A lone tyrosine, sitting beside a proline on one of the target's helices, is the landmark of this site on a bacterial SCP2 sterol-binding domain-containing protein. Around it lie a mostly nonpolar helical surface and several lysines. The binder is a 70-residue minibinder. All structures here are computed, and every change in binding is a prediction rather than a measurement.

Target sequence: MTTCIYPMPEWLEESKKLYDSTFEKKLKKISGHYAYQIKAEPAWGIDKDLFQCAIMDVGKLIELKFYTEEEAQKDADFIMAASAPVWKNILTKADKFVAAFMARRIKLGKGNPVKALALGPYAGTMVESLTQVELVFPDDLSPEELEKFKVSFAEYREKAGV

Starting binder: RKLTRREVRRFVRELRRKYDDFFREHGGGFTLTLRVIRFIIRLLENDDDLDEDEADAWYDFADELMNSAR

Computed backbone of the complex, before any changes:
Amino acid sequence: MTTCIYPMPEWLEESKKLYDSTFEKKLKKISGHYAYQIKAEPAWGIDKDLFQCAIMDVGKLIELKFYTEEEAQKDADFIMAASAPVWKNILTKADKFVAAFMARRIKLGKGNPVKALALGPYAGTMVESLTQVELVFPDDLSPEELEKFKVSFAEYREKAGV
Amino acid sequence: RKLTRREVRRFVRELRRKYDDFFREHGGGFTLTLRVIRFIIRLLENDDDLDEDEADAWYDFADELMNSAR
Repeated sequence: MTTCIYPMPEWLEESKKLYDSTFEKKLKKISGHYAYQIKAEPAWGIDKDLFQCAIMDVGKLIELKFYTEEEAQKDADFIMAASAPVWKNILTKADKFVAAFMARRIKLGKGNPVKALALGPYAGTMVESLTQVELVFPDDLSPEELEKFKVSFAEYREKAGV
Repeated sequence: RKLTRREVRRFVRELRRKYDDFFREHGGGFTLTLRVIRFIIRLLENDDDLDEDEADAWYDFADELMNSAR
């Protein structure tokens, strides 16, 4: 079992590898470019906003990676923004996408709000597809682990330009 | 398992009933909620590949949406 620290790129890379036909079938009515904007959370080593982008084609996961803000603004059909703790609550099933959206804990930066909310029936499956790995969050790391993560993640962001 | 057209129509009628009840109880003040439910109804009316789990998910979503519309 692979363990990943949110939001290290290995999380997305492994999730894409583990994305199988079961998810494709359940999400077969989903097509589009979905950007999930993770607002800066400096205590978690997230110094600037991140744009987690998924490209879906009839349930097939074509791409799952971080984009620059410019790329996301240009290419995404939807940009849904929330803090890292809000996304954690959704990924751990402590909160639901629809509840968070309606309470404005998730804000829509781009796209039609009716169509964004209509992802609701599929949100659980989407969360499951991103949690086939064991996902550990920065606020649950020891101080030593957190410092190592911050260094590694900062190096990745500089190298990838995101 | 895939739903028949008759089962889909019954499910859509149930959603329309929930829409009408929500509108009667709360009026037009929850415009986004009502727009999403109406959109769902139109999607489902035209869906010839809806299965039982999917229908349950849409039903649960409609309830969640209405409960979150405060």

Initially, binder helix 2 lays L32, R35, V36 and F39 against the target stretch from P113 to A118. Helix 3 uses W58 to cover target P121 and that tyrosine, Y122, while F61, E64, L65 and S68 continue along the surface toward target K96, V98 and M102. Binder D47, D49 and E54 pair with the target's loop lysines K28 and K29.

Below, residues numbered 30 to 69 are the binder's, and all others are the target's. Each variant is built on and compared with the incumbent, the best design so far.

## Variant 1: A57K and S68D

Here A57K with S68D sharply lowers predicted binding. Position 57 only grazes target P121 either way, but D68 gives up serine's contact with M102 and just brushes A99. The binder shifts, losing the E64–V98 and L65–L117 contacts and D49's backbone hydrogen bond to K29. A carboxylate may be unwelcome beside methionine, though K57 could share the blame.

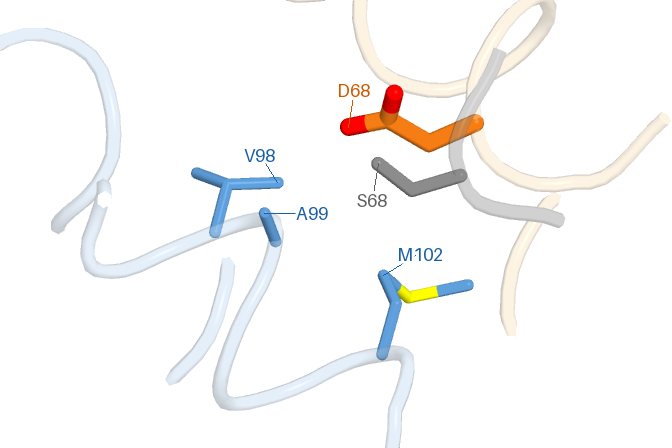
S68D near target V98, A99 and M102, with the old side chain gray, the new one orange and target residues blue. In every panel, a dashed line is a polar contact in that particular model; the text goes by what most predictions agree on, which may be fewer bonds.

## Variant 2: R38L and W58Q

The R38L/W58Q variant is predicted to bind the target much worse. R38, on helix 2, has no stable contact to lose, whereas W58 covers target P121 and Y122. The model cannot place this variant reliably. Removing an aromatic ring from a proline is the likelier cause, but it is not tested alone.

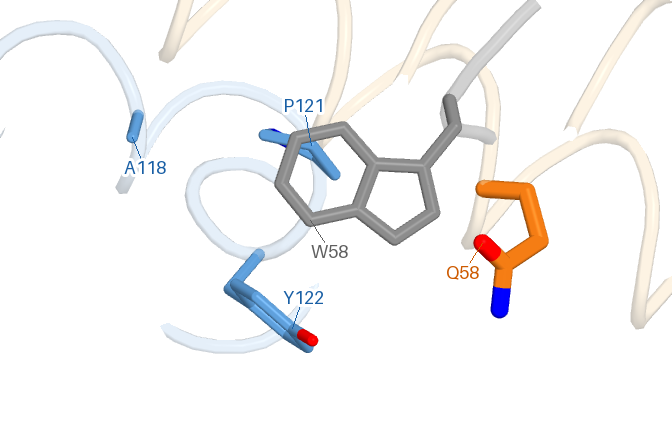
W58Q, overlaid on the earlier pose, with target A118, P121 and Y122.

## Variant 3: F39Y and E64D

When F39Y and E64D are applied, contact with the target is expected to strengthen. Y39 keeps phenylalanine's contacts with target V114, K115 and A118 while adding a hydroxyl. The shorter D64 still lies against K96 and V98, and now forms a salt bridge with K96. Either change could account for the gain, and both go into the new incumbent.

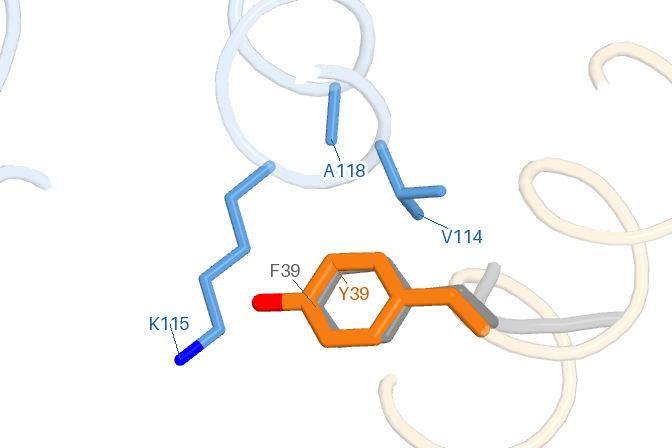
F39Y with target V114, K115 and A118.

## Variant 4: D49G and F61V

D49G with F61V gives a predicted loss of affinity. Glycine removes the loop's salt bridge to target K28, and the backbone hydrogen bond to K29 goes too. V61 still meets V98, G120 and P121 but falls short of L117, and D64 loses its packing against K96. New E54–Y122 and W58–A118 contacts apparently do not compensate.

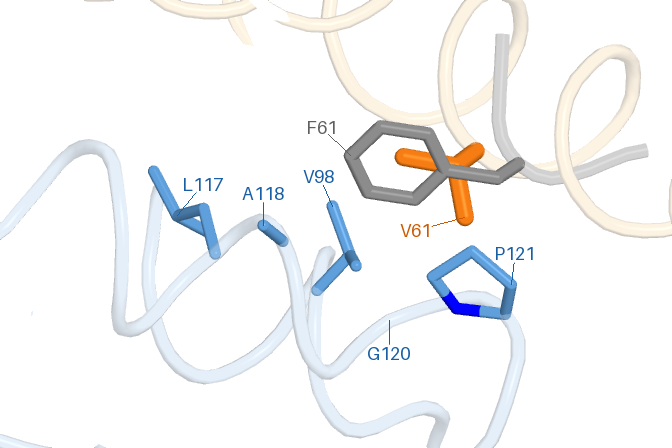
F61V with target V98, L117, A118, G120 and P121.

## Variant 5: D49S and L65I

Here D49S with L65I lowers predicted binding. S49 can hydrogen-bond to target K29 but has no charge to pair with K28. I65 touches the same V98, M102 and L117 as leucine. The missing salt bridge is the visible difference, although a beta-branched residue may also suit helix 3 less well.

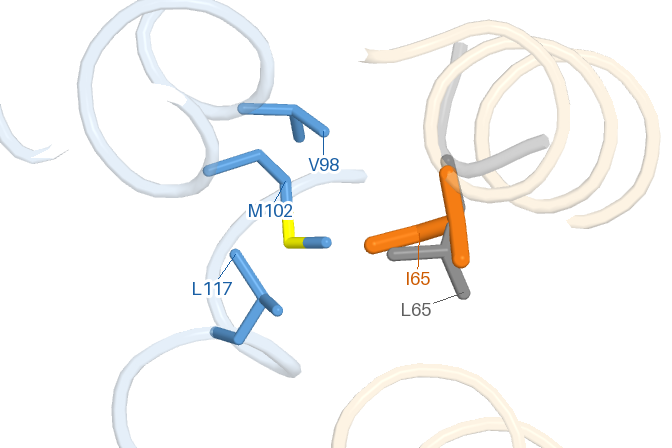
L65I with target V98, M102 and L117.

## Variant 6: A57S and L65F

The A57S/L65F variant is expected to bind far worse. In the incumbent, A57 rests against target P121 and L65 fits among V98, M102 and L117. No dependable binding geometry emerges afterward, so the reasons are guesses: phenylalanine may be too bulky there, and serine is a more polar neighbour for proline.

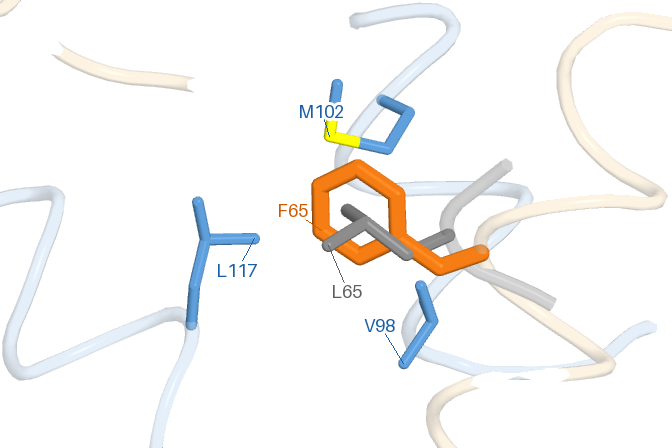
L65F with target V98, M102 and L117.

## Variant 7: Y39K and E54Q

When Y39K and E54Q are applied, modelled binding weakens greatly. Lysine replaces the ring lying across target V114, K115 and A118, bringing positive charge near K115. Glutamine removes the charge that pairs E54 with K29. Both plausibly hurt on this lysine-rich surface, but the modelled complex is too uncertain to show how.

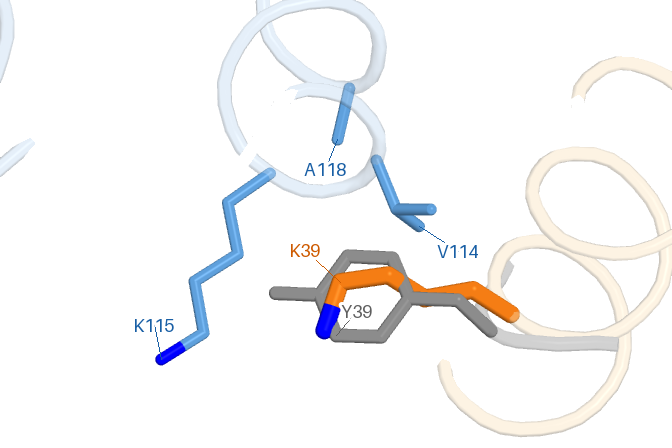
Y39K with target V114, K115 and A118.

## Variant 8: L65S and A69L

L65S with A69L gives a large predicted drop in affinity. S65 loses leucine's contacts with target M102 and L117 and only skims V98. L69 sits against M102, which alanine hardly reached, but the binder shifts. Extra nonpolar bulk one turn along the helix seems a poor replacement for leucine at 65.

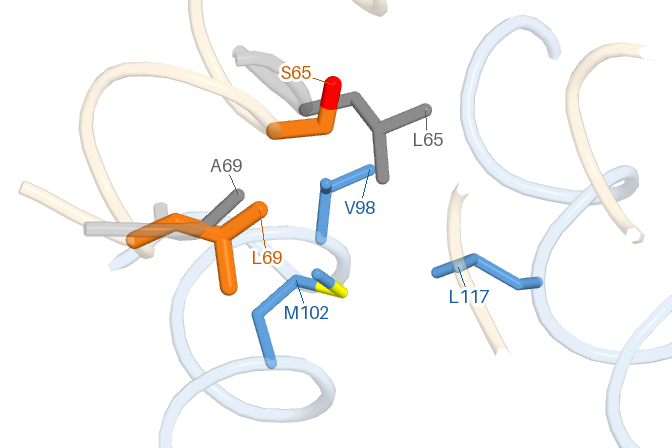
L65S and A69L with target V98, M102 and L117.

## Variant 9: F61A and S68R

Here F61A with S68R cuts predicted binding steeply, leaving no trustworthy pose. F61 spans target V98, L117, G120 and P121. Glycine's lack of a side chain lets a ring approach closely, and alanine probably leaves that space empty. Arginine also puts a long, charged group where a small serine met M102.

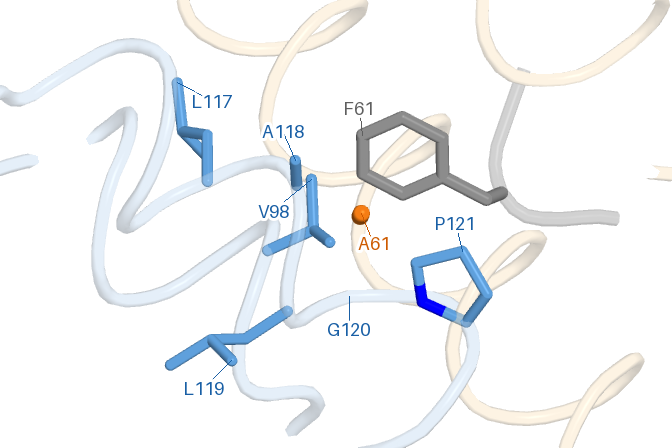
F61A, overlaid on the earlier pose, with target V98, L117, G120 and P121.

## Variant 10: Y39R and D49L

The Y39R/D49L variant is predicted to bind much more weakly, and its placement is unresolved. Arginine replaces the ring beside target V114, K115 and A118, and leucine removes the acid paired with K28. As in variant 7, positive charge at 39 comes with the loss of an acid, so the two effects remain entangled.

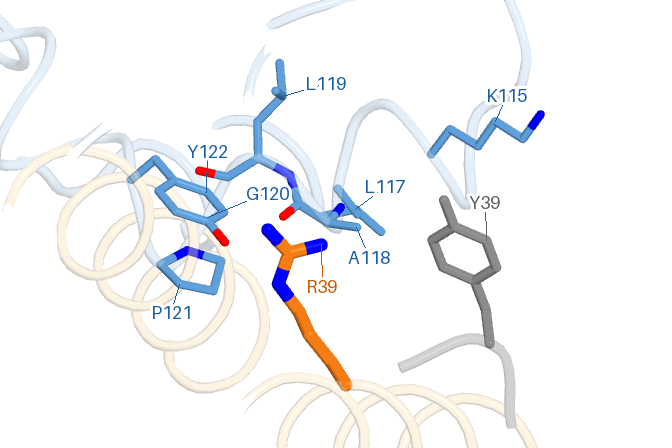
Y39R, overlaid on the earlier pose, with target K115, L117 and A118.

## Variant 11: D49Q and A69Y

When D49Q and A69Y are applied, binding is expected to weaken. Q49 only brushes target K28 and K29, without aspartate's salt bridge or backbone hydrogen bond. Y69 finds no lasting partner where alanine grazed M102, while F61 picks up A118. Every replacement of D49 has come with a predicted loss, which suggests that its charge matters.

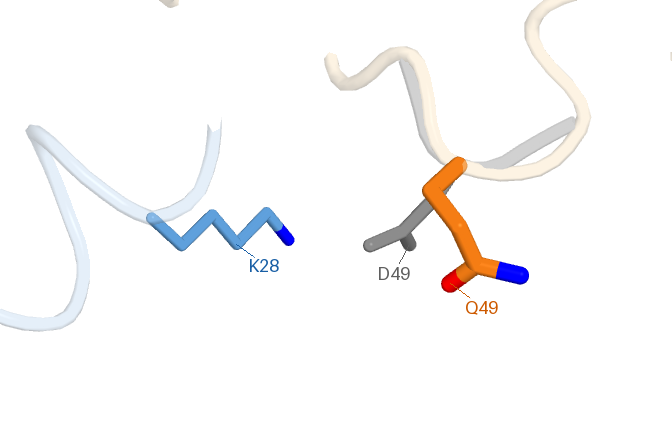
D49Q with target K28.

## Variant 12: Y39I and D64E

Y39I with D64E gives a large predicted loss of affinity. I39 retains target V114 but no longer reaches K115 or A118, so being nonpolar seems insufficient without the breadth of a ring. E64 stays against K96 and V98, but the salt bridge to K96 is absent.

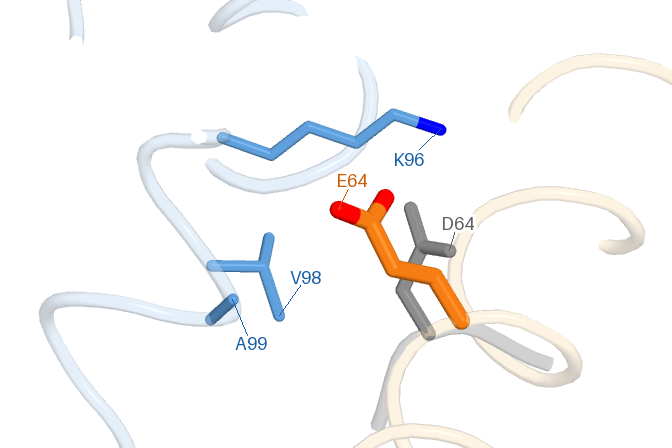
D64E with target K96, V98 and A99.

## Variant 13: W58H and D64E

Here W58H with D64E raises predicted binding. The smaller H58 ring stays on target P121 but releases Y122, which now hydrogen-bonds to E54. I40 gains A118, while the F61–L117 and L65–V98 contacts lapse. This time E64 keeps the K96 salt bridge. Glutamate is evidently acceptable at 64, which points toward Y39I as the trouble in variant 12. The incumbent takes H58 and returns to E64.

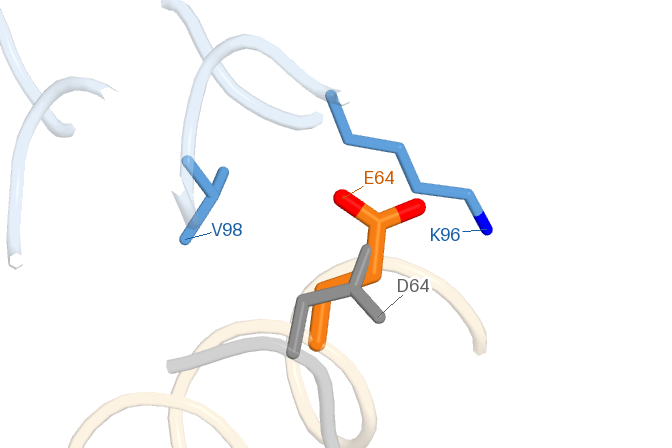
D64E with target K96 and V98.

## Variant 14: D47S and E54R

The D47S/E54R variant is predicted to bind worse. Both original acids form salt bridges with target K29. S47 hardly reaches that lysine, and R54 lies against Y122 without the earlier hydrogen bond. D49 trades its backbone hydrogen bond to K29 for a salt bridge, but that is probably too little to offset removing acids and adding positive charge.

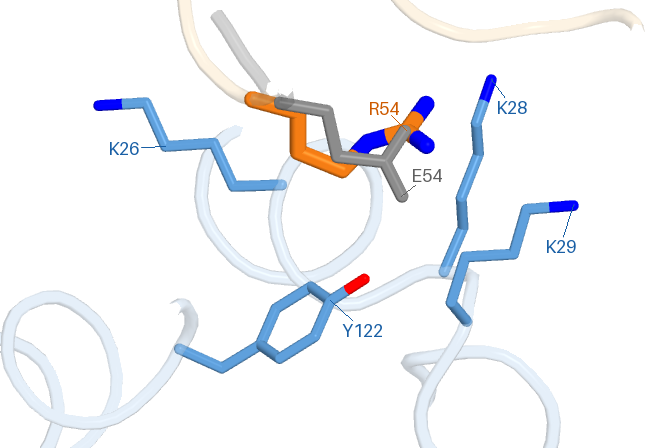
E54R with target K26, K28, K29 and Y122.

## Variant 15: L50E and F61Q

When L50E and F61Q are applied, computed binding falls off severely, and the model offers no convincing complex. L50, in the loop, has only marginal contact with target K29, whereas F61 covers V98, G120 and P121. A polar amide on that nonpolar patch is the obvious suspect, though losing L50 could also disturb the loop.

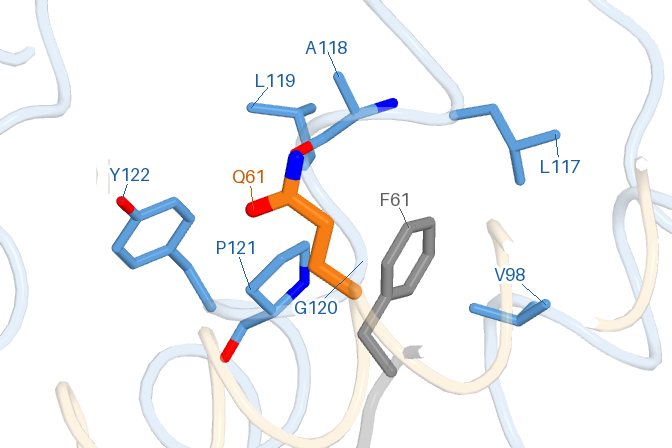
F61Q, overlaid on the earlier pose, with target V98, G120 and P121.

## Variant 16: E54L and F61L

E54L with F61L gives a steep predicted loss, with no reliable docking arrangement. Leucine at 54 can make neither the salt bridge to target K29 nor the hydrogen bond to Y122. At 61 it keeps the nonpolar character but lacks the flat face that presumably suits G120 and P121.

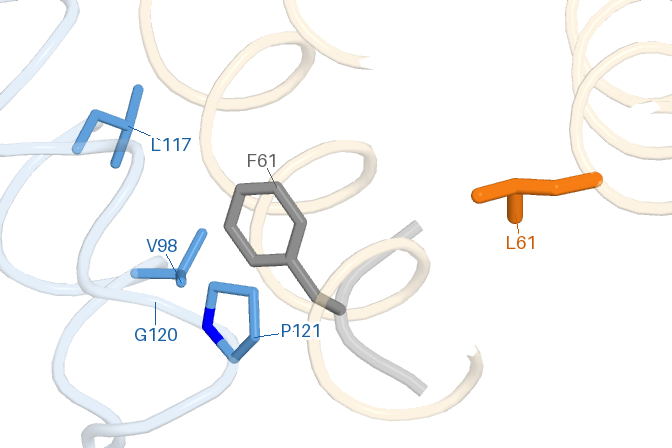
F61L, overlaid on the earlier pose, with target V98, L117, G120 and P121.

## Variant 17: L43E and N67E

Here L43E with N67E raises predicted binding. Neither position, on helices 2 and 3 respectively, makes sustained contact with the target before or after. Elsewhere, E54 gains a salt bridge to K28. Added negative charge may complement the target's lysines at a distance, but direct contacts at these positions do not explain the gain. Both substitutions join the incumbent.

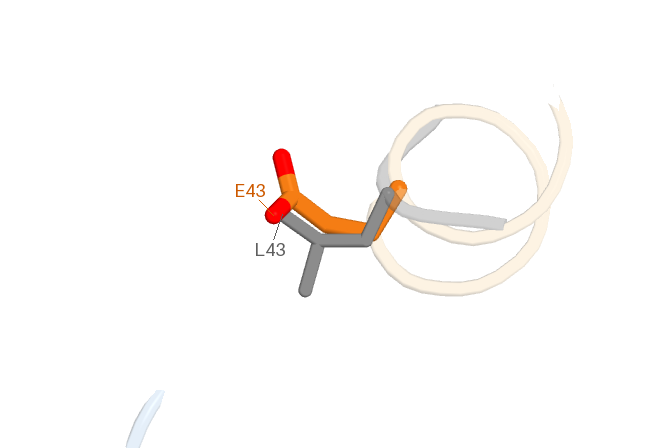
L43E, with no target residue close enough to be drawn.

## Variant 18: F30T and E54D

The F30T/E54D variant is expected to bind about equally well. T30, in a loop, grazes target M102, where phenylalanine had no regular contact. D54 keeps the Y122 hydrogen bond but loses the salt bridges to K28 and K29. H58 gains Y122, while D49's packing against K28 and L65's against L117 disappear. The salt bridges from 54 may be dispensable, or other changes may offset their loss. The incumbent stays.

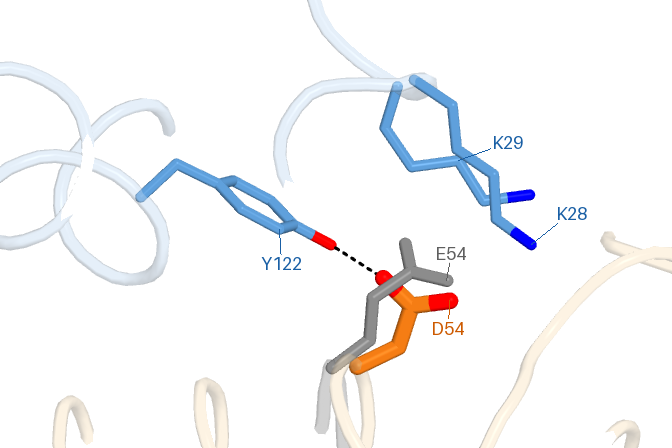
E54D with target K28, K29 and Y122.

## The resulting design

The best design is variant 17, which carries F39Y, L43E, W58H and N67E relative to the start. It is predicted to bind far better than the starting binder, and its interface is modelled with confidence.

Final binder: RKLTRREVRRFVRELRRKYDDFFREHGGGFTLTLRVIRYIIRELENDDDLDEDEADAHYDFADELMESAR

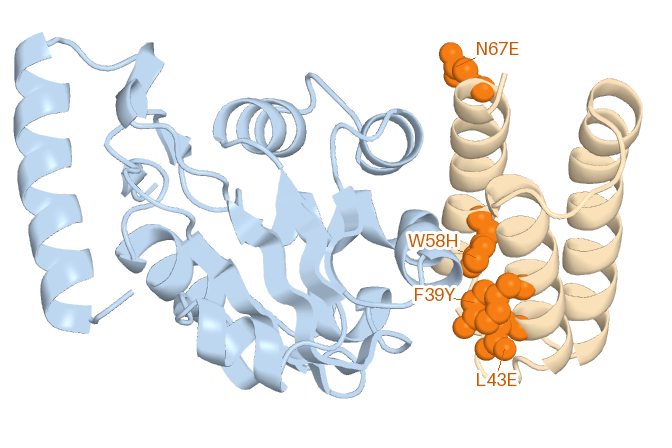
The whole final complex, with the target pale blue, the binder pale orange and side chains that differ from the start as orange spheres.

## What this target wants

Since the substitutions all come in pairs, these preferences are inferences. The predictions favor a nonpolar centre, with phenylalanine at binder 61 over target V98, G120 and P121, leucine at 65 against L117, and an aromatic ring at 39 across V114, K115 and A118. Histidine at 58 fits against P121 while E54 reaches Y122. L32, R35, V36 and I40 complete the helix 2 face, though none is varied here.

Around that centre, the predictions favor acids facing the target's lysines: D47, D49, D51 and E54 toward K28 and K29, and either acid at 64 toward K96. Aspartate appears tolerable at 54, and further glutamates at 43 and 67 are predicted to help as a pair. The small A57 and S68 seem worth keeping beside P121 and M102.

The predictions disfavor variants that replace the ring at 39 or 61 with a non-aromatic side chain, replace L65, put charge at 68, strip the acid from 49 or 54, or bring positive charge toward the target's lysines.